# Fitting a minibinder to a Paracoccus Gp49/Gp66 family protein

How can a binder cover a patch of small nonpolar residues and exposed aromatic rings while accommodating the charged side chains around it? That is the problem posed by this site on an N4 Gp49/Sf6 Gp66 family protein from Paracoccus.

Target sequence, possibly one domain of the protein: MTAQTMQNTVTAPAIEANILSQEFINPPSVPHMTLCVLRLRNGFAVIGEAAPADLANFDADYGRQLARADAIRKIWPFEGYLLRETLSQSGAEG

Starting minibinder, 89 residues: QSVREQLEELLDFFRDRISDELYERLRRAADRLRSQNFDGEQSGPLSWILDSAISIANEAIDNRDYFEYKGSVLLDILEDFIERYFPDN

Folding the sequences together gives this model.
Amino acid sequence: MTAQTMQNTVTAPAIEANILSQEFINPPSVPHMTLCVLRLRNGFAVIGEAAPADLANFDADYGRQLARADAIRKIWPFEGYLLRETLSQSGAEG
Amino acid sequence: QSVREQLEELLDFFRDRISDELYERLRRAADRLRSQNFDGEQSGPLSWILDSAISIANEAIDNRDYFEYKGSVLLDILEDFIERYFPDN
């Protein structure tokens, strides 16, 4: 009961468990820019992006990995705020 | 900034911010890369990987679990790069 979703910190495994789906998009007008859309189980969504400064450095596989990592970076502070709010409302802090 | 310098900067950043196990694997991957001669085609994608990783020092998130995650992503990408361009046979 107290060991899983009511942890007092945000962790990478917890974030990964909340990801419902992912989608990668390279807009035709900017094909070296990779966008990663992550939908969370609660319906919240974020978009991460990665693009090299020099087009010659582009690689599709690395672009997807970097864009996904960027999307997860954006989730982290939102999960932190939610956790703090949840703990405050539940009276966990006392 | 050379690839060697970027790798040293990343190793220095992660040394006390991630687990010893992940650091050792990252260090071994970096050592493999530092022993190679790069041409223009190989160095481009590696430069992008390293530039993206170096930006972590400027992020507002100061969290050990986050650094472990970022280090693991970096390691996965570096190992894929090594296998693609310098397979050990």

All structures and outcomes here are computed rather than measured, so real binding may differ. Each round makes substitutions in the reference, the best binder so far, which is initially the starting design.

## Round 1

What does Glu59→Gln/Tyr66→Leu/Asp80→Thr do to binding?

Prediction: Computed binding goes down. In the reference, binder Glu59 and Tyr66 lie against target Arg73, Tyr66 also meets target Trp76, and Asp80 grazes target Tyr62 and Gln65. The variant cannot be placed reliably. Losing a ring beside arginine and tryptophan may matter, but no substitution is isolated.

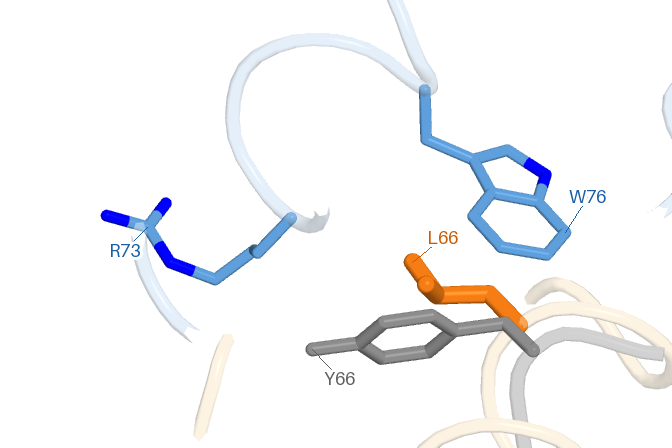
Tyr66→Leu, with the old side chain gray, the new one orange, and target Arg73 and Trp76 blue. These views use one predicted model apiece and draw its polar contacts as dashes; the discussion ignores those that don't recur across predictions.

## Round 2

How does Pro45→Phe/Glu59→Ala/Phe81→Thr compare with the reference?

Prediction: Predicted affinity is lower. Binder Pro45 and Phe81 originally touch target Tyr62 from different helices, while Glu59 meets target Arg73. Small, polar threonine may cover tyrosine less well than phenylalanine does, though the new contacts are uncertain.

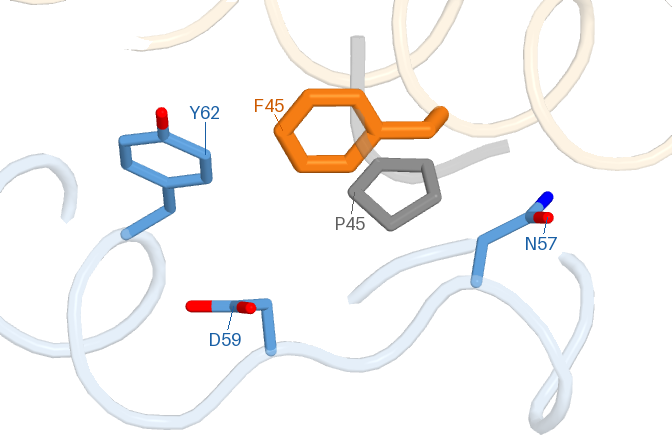
Pro45→Phe near target Asn57, Asp59 and Tyr62.

## Round 3

What follows from Trp48→Leu/Asn63→Phe/Arg84→Asn?

Prediction: The modelled interface deteriorates sharply, leaving no dependable arrangement. In the reference, binder Trp48 covers a broad patch, Arg84 forms salt bridges with target Asp59 and Asp61, and Asn63 skims target Thr9, Val10 and Trp76. Reduced coverage and lost charge pairing could both contribute.

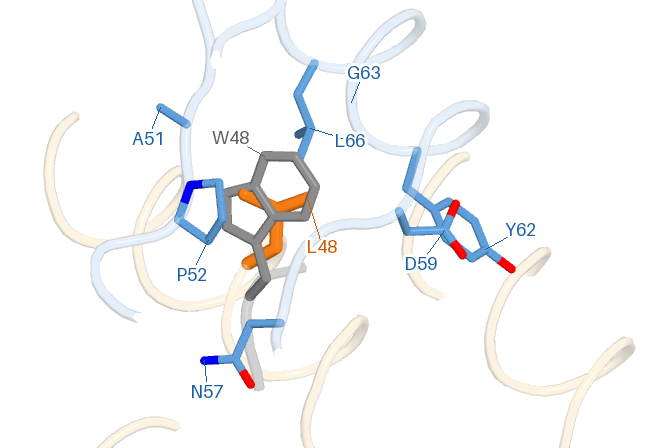
Trp48→Leu among target Pro52, Asn57, Tyr62 and Leu66.

## Round 4

What happens with Trp48→Leu alone?

Prediction: The design is far less likely to bind, by the model. From helix 3, binder Trp48 spreads over target Ala50, Ala51, Pro52, Asn57, Phe58, Asp59, Gly63 and Leu66. With leucine, no convincing complex emerges. Hydrophobicity alone seems insufficient, suggesting that this patch needs a broad, flat ring.

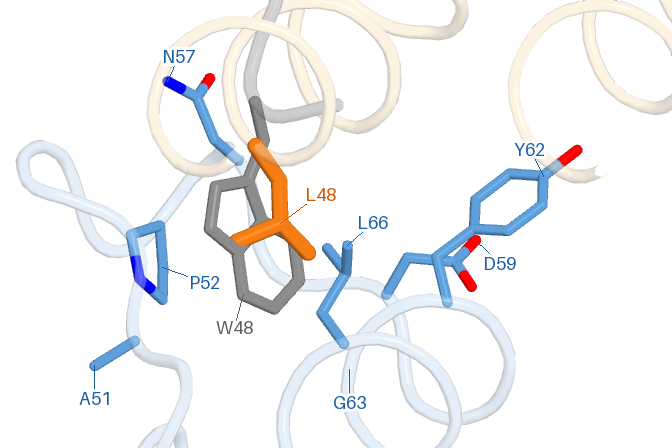
Trp48→Leu facing target Ala51, Pro52, Gly63 and Leu66.

## Round 5

How does Trp48→Glu/Ile61→Gln/Arg84→Leu fare?

Prediction: Computed binding goes down steeply, and the binder's placement is unclear. Glutamate brings charge to the largely nonpolar patch that held tryptophan, and leucine cannot replace arginine's salt bridges. Either may outweigh changing binder Ile61, which only brushes target Arg73, Trp76 and Pro77.

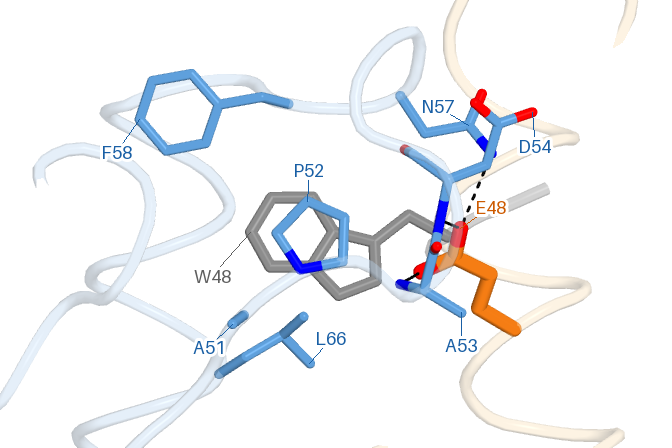
Trp48→Glu near target Pro52, Asp54, Phe58 and Leu66.

## Round 6

What is the effect of Gly44→Ser/Ile49→Met?

Prediction: The modelled interface deteriorates. In helix 3 of the reference, Gly44 lightly touches target Asn57 and Ile49 rests on target Tyr62. Both substitutions alter local shape, but without a trustworthy new geometry, the contacts do not explain the decline.

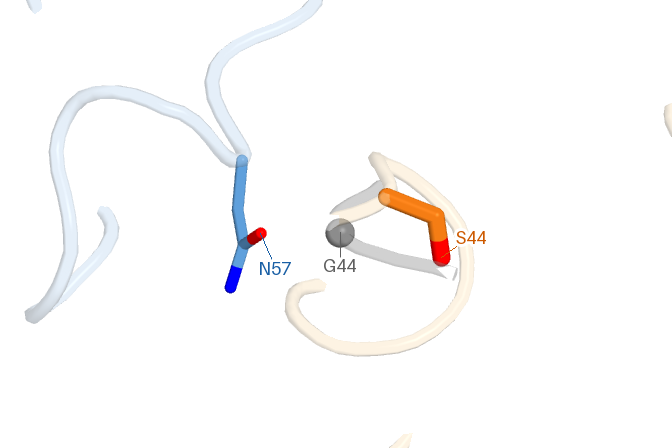
Gly44→Ser beside target Asn57.

## Round 7

Where does Pro45→Glu/Ile49→Val/Tyr66→Thr lead?

Prediction: Predicted affinity is much lower, with no settled binding mode. Binder Pro45 and Ile49 originally contact target Tyr62, and Tyr66 contacts target Arg73 and Trp76. Smaller side chains may thin both patches, while glutamate could repel target Asp59.

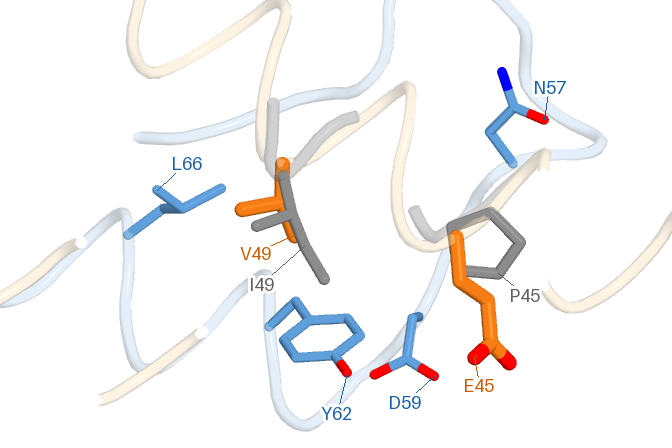
Pro45→Glu/Ile49→Val near target Asp59, Tyr62 and Leu66.

## Round 8

How does the interface respond to Ser52→Ala/Tyr69→Lys/Asp76→Met?

Prediction: The modelled interface deteriorates greatly. In the reference, Tyr69 nestles among target Ala12, Ala69, Ile72 and Trp76, Ser52 touches target Leu66, and Asp76 has no consistent partner. The variant's position is unresolved, but charged lysine plausibly suits the ring's nonpolar surroundings poorly.

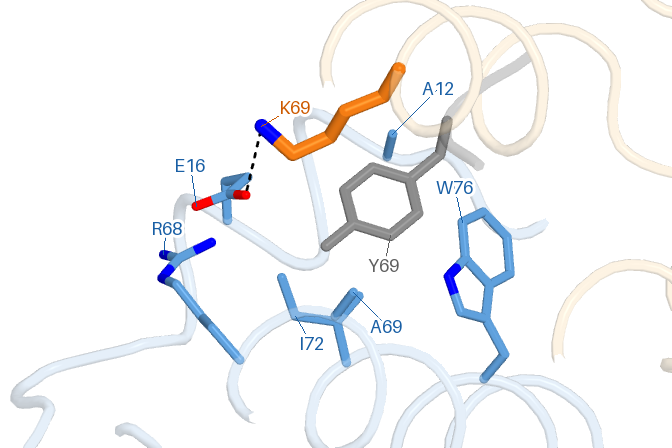
Tyr69→Lys among target Ala12, Ala69, Ile72 and Trp76.

## Round 9

What comes of Ile61→Tyr/Asp76→Glu/Ile77→Lys?

Prediction: Binding is much less likely, by the model, which finds no reliable fit. Binder Ile61 and Asp76 have little or no target contact in the reference, whereas Ile77 sits against target Tyr62, Gln65 and Leu66. Burying lysine's charge there is a possible cause.

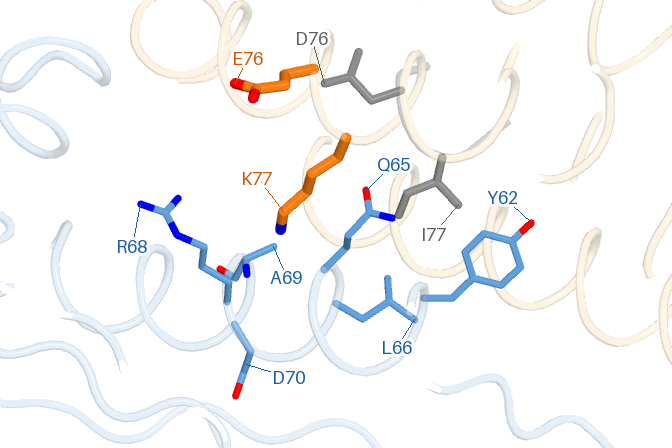
Ile77→Lys/Asp76→Glu overlaid on the reference pose, near target Tyr62, Gln65, Leu66 and Arg68.

## Round 10

What does the model make of Pro45→Gln/Tyr66→Phe/Phe81→Met?

Prediction: Computed binding is essentially unchanged, and the reference stays. Binder Gln45 and Met81 preserve contact with target Tyr62, Gln45 also reaches target Asp59, and Phe66 still meets target Arg73 and Trp76. These positions appear to tolerate some substitutions that maintain packing.

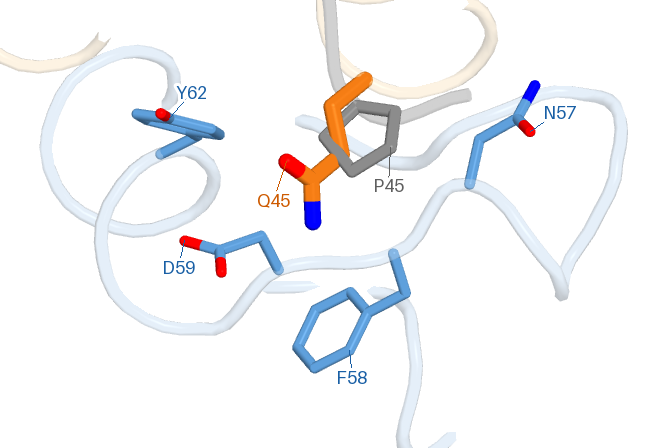
Pro45→Gln beside target Asn57, Phe58, Asp59 and Tyr62.

## Round 11

How does Ile49→Phe/Ser52→Ala/Tyr66→His affect binding?

Prediction: Predicted affinity is far lower. The original residues meet target Tyr62, Leu66 and the Arg73–Trp76 pair, respectively, but their replacements cannot be located with confidence. Phenylalanine might crowd target Tyr62, or histidine's smaller, more polar ring might pack poorly.

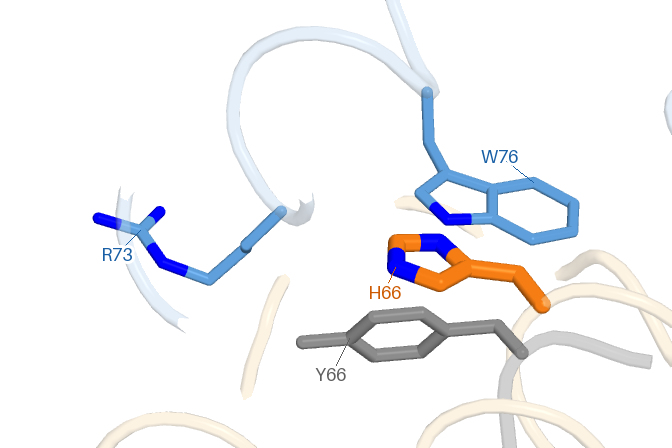
Tyr66→His beside target Arg73 and Trp76.

## Round 12

What happens with Asp65→Gly?

Prediction: Computed binding goes up, and this variant becomes the reference. Binder Asp65, early in helix 4, lies against target Thr11, whereas glycine merely grazes target Trp76. The contacts do not explain the gain; perhaps removing a partly buried carboxylate lowers the cost of shedding water.

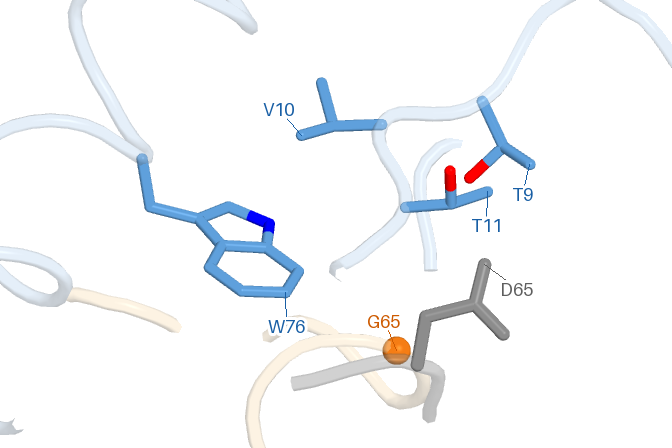
Asp65→Gly near target Thr9, Val10, Thr11 and Trp76.

## Round 13

How does Gly44→Trp/Val73→Ile compare with this reference?

Prediction: The modelled interface deteriorates severely, with no credible placement. Binder Gly44 originally skims target Asn57, and Val73 skims target Gln65 and Ala69. Light contact need not mean spare room, and either larger side chain could obstruct the fit.

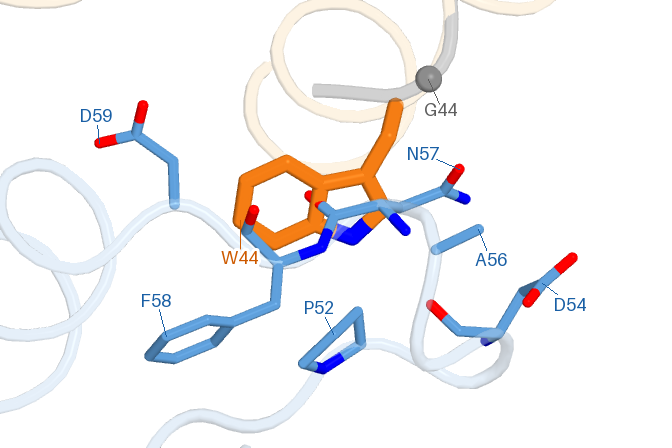
Gly44→Trp overlaid on the reference pose, near target Pro52, Asn57 and Phe58.

## Round 14

What follows from Trp48→Tyr/Ser52→Glu?

Prediction: Predicted affinity is higher, and both substitutions are carried forward. Binder Tyr48 keeps tryptophan's partners except target Asp59 and adds a hydrogen bond to the backbone of target Ala50. Glu52 retains serine's contact with target Leu66 and also reaches Ala50.

Preserved aromatic coverage may explain why tyrosine fares differently from leucine, though the credit cannot be divided between the substitutions. The gain comes despite binder Asp80 approaching the similarly charged target Asp61.

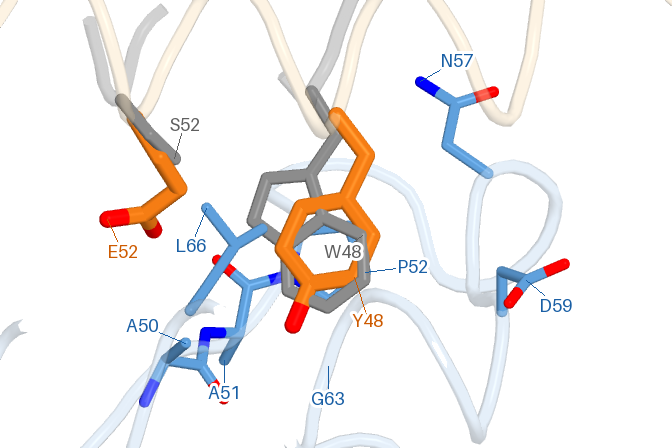
Trp48→Tyr/Ser52→Glu near target Ala50, Pro52, Asn57 and Leu66.

## Round 15

What is the effect of Pro45→Lys/Ser55→Arg/Tyr66→Phe?

Prediction: Computed binding goes down sharply. Binder Lys45 keeps contact with target Tyr62 and forms a salt bridge with target Asp59. Arg55, replacing an unengaged serine, pairs with target Asp70 but lies near positive target Arg73. Phe66 retains tyrosine's partners, and Val73 settles against target Ala69.

However, the binder loses the hydrogen bonds from Tyr48 to target Ala50 and from Asp80 to target Tyr62, plus Ile61's packing against target Arg73. Repulsion and these losses may outweigh the new salt bridges.

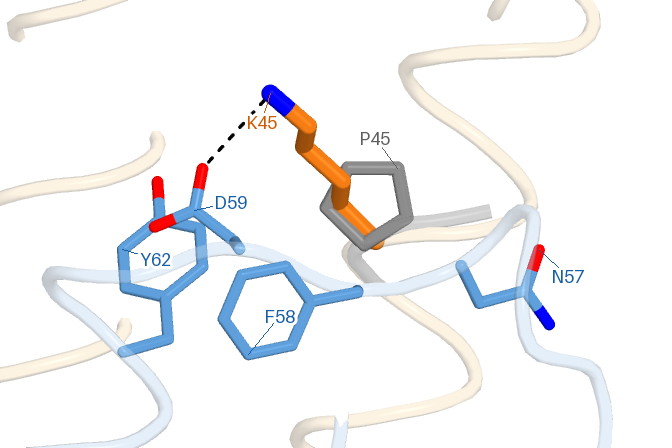
Pro45→Lys beside target Asn57, Asp59 and Tyr62.

## Round 16

How does Ser43→Ala/Ala53→Ser/Ile77→Leu fare?

Prediction: The modelled interface improves, and all three substitutions are kept. Binder positions 43 and 53 have no lasting target contact before or after. Leu77, like isoleucine, meets target Tyr62, Gln65 and Leu66, while Val73 gains packing against target Ala69. Different branching may seat helix 4 better, although the other substitutions could act indirectly.

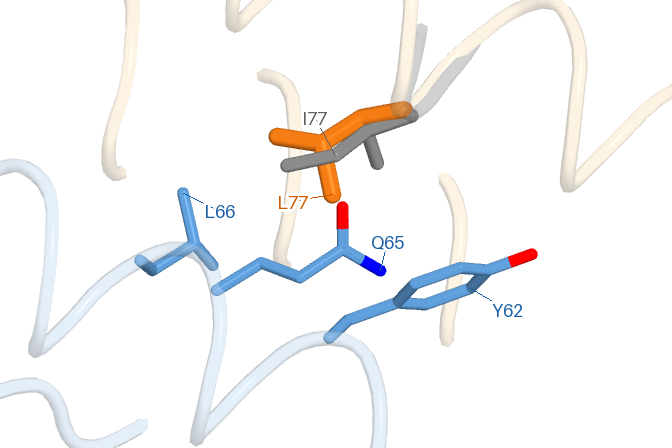
Ile77→Leu against target Tyr62, Gln65 and Leu66.

## What this target wants

The best design carries Ser43→Ala/Trp48→Tyr/Ser52→Glu/Ala53→Ser/Asp65→Gly/Ile77→Leu. Its predicted affinity is far higher than the starting design's, and its interface is confidently modelled.

Final sequence: QSVREQLEELLDFFRDRISDELYERLRRAADRLRSQNFDGEQAGPLSYILDESISIANEAIDNRGYFEYKGSVLLDLLEDFIERYFPDN

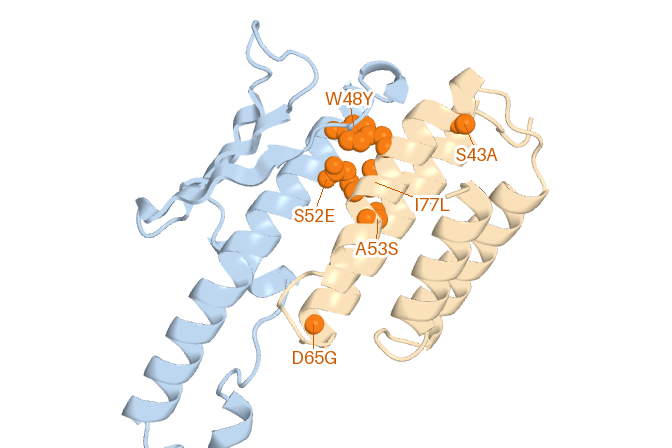
The final complex, with the target pale blue, the binder pale orange and substituted side chains as orange spheres.

The predictions favor an aromatic ring at binder position 48, covering target Ala50, Pro52, Phe58 and Leu66, with Glu52 alongside. Tyr48's hydrogen bond is not evident in the final complex, so coverage is the more consistent feature.

They also favor surrounding target Tyr62 with binder Pro45, Ile49, Leu77 and Phe81, with hydrogen bonds from Asp80 and the Phe81 backbone. Positive binder Arg84 pairs with target Asp59 and Asp61.

Around target Trp76, the favored binder offers nonpolar Ile61, aromatic Tyr66 and Tyr69, and glycine rather than aspartate at 65. Nearby, binder Glu59 forms a salt bridge with target Arg73, and Val73 covers target Ala69.

The clearest thing to avoid is leucine at binder position 48. With less certainty, since they come from combined substitutions, the predictions discourage charge at 48, 69 or 77, bulk at 44, losing the ring at 66 or the charge at 84, and placing positive charge beside target Arg73.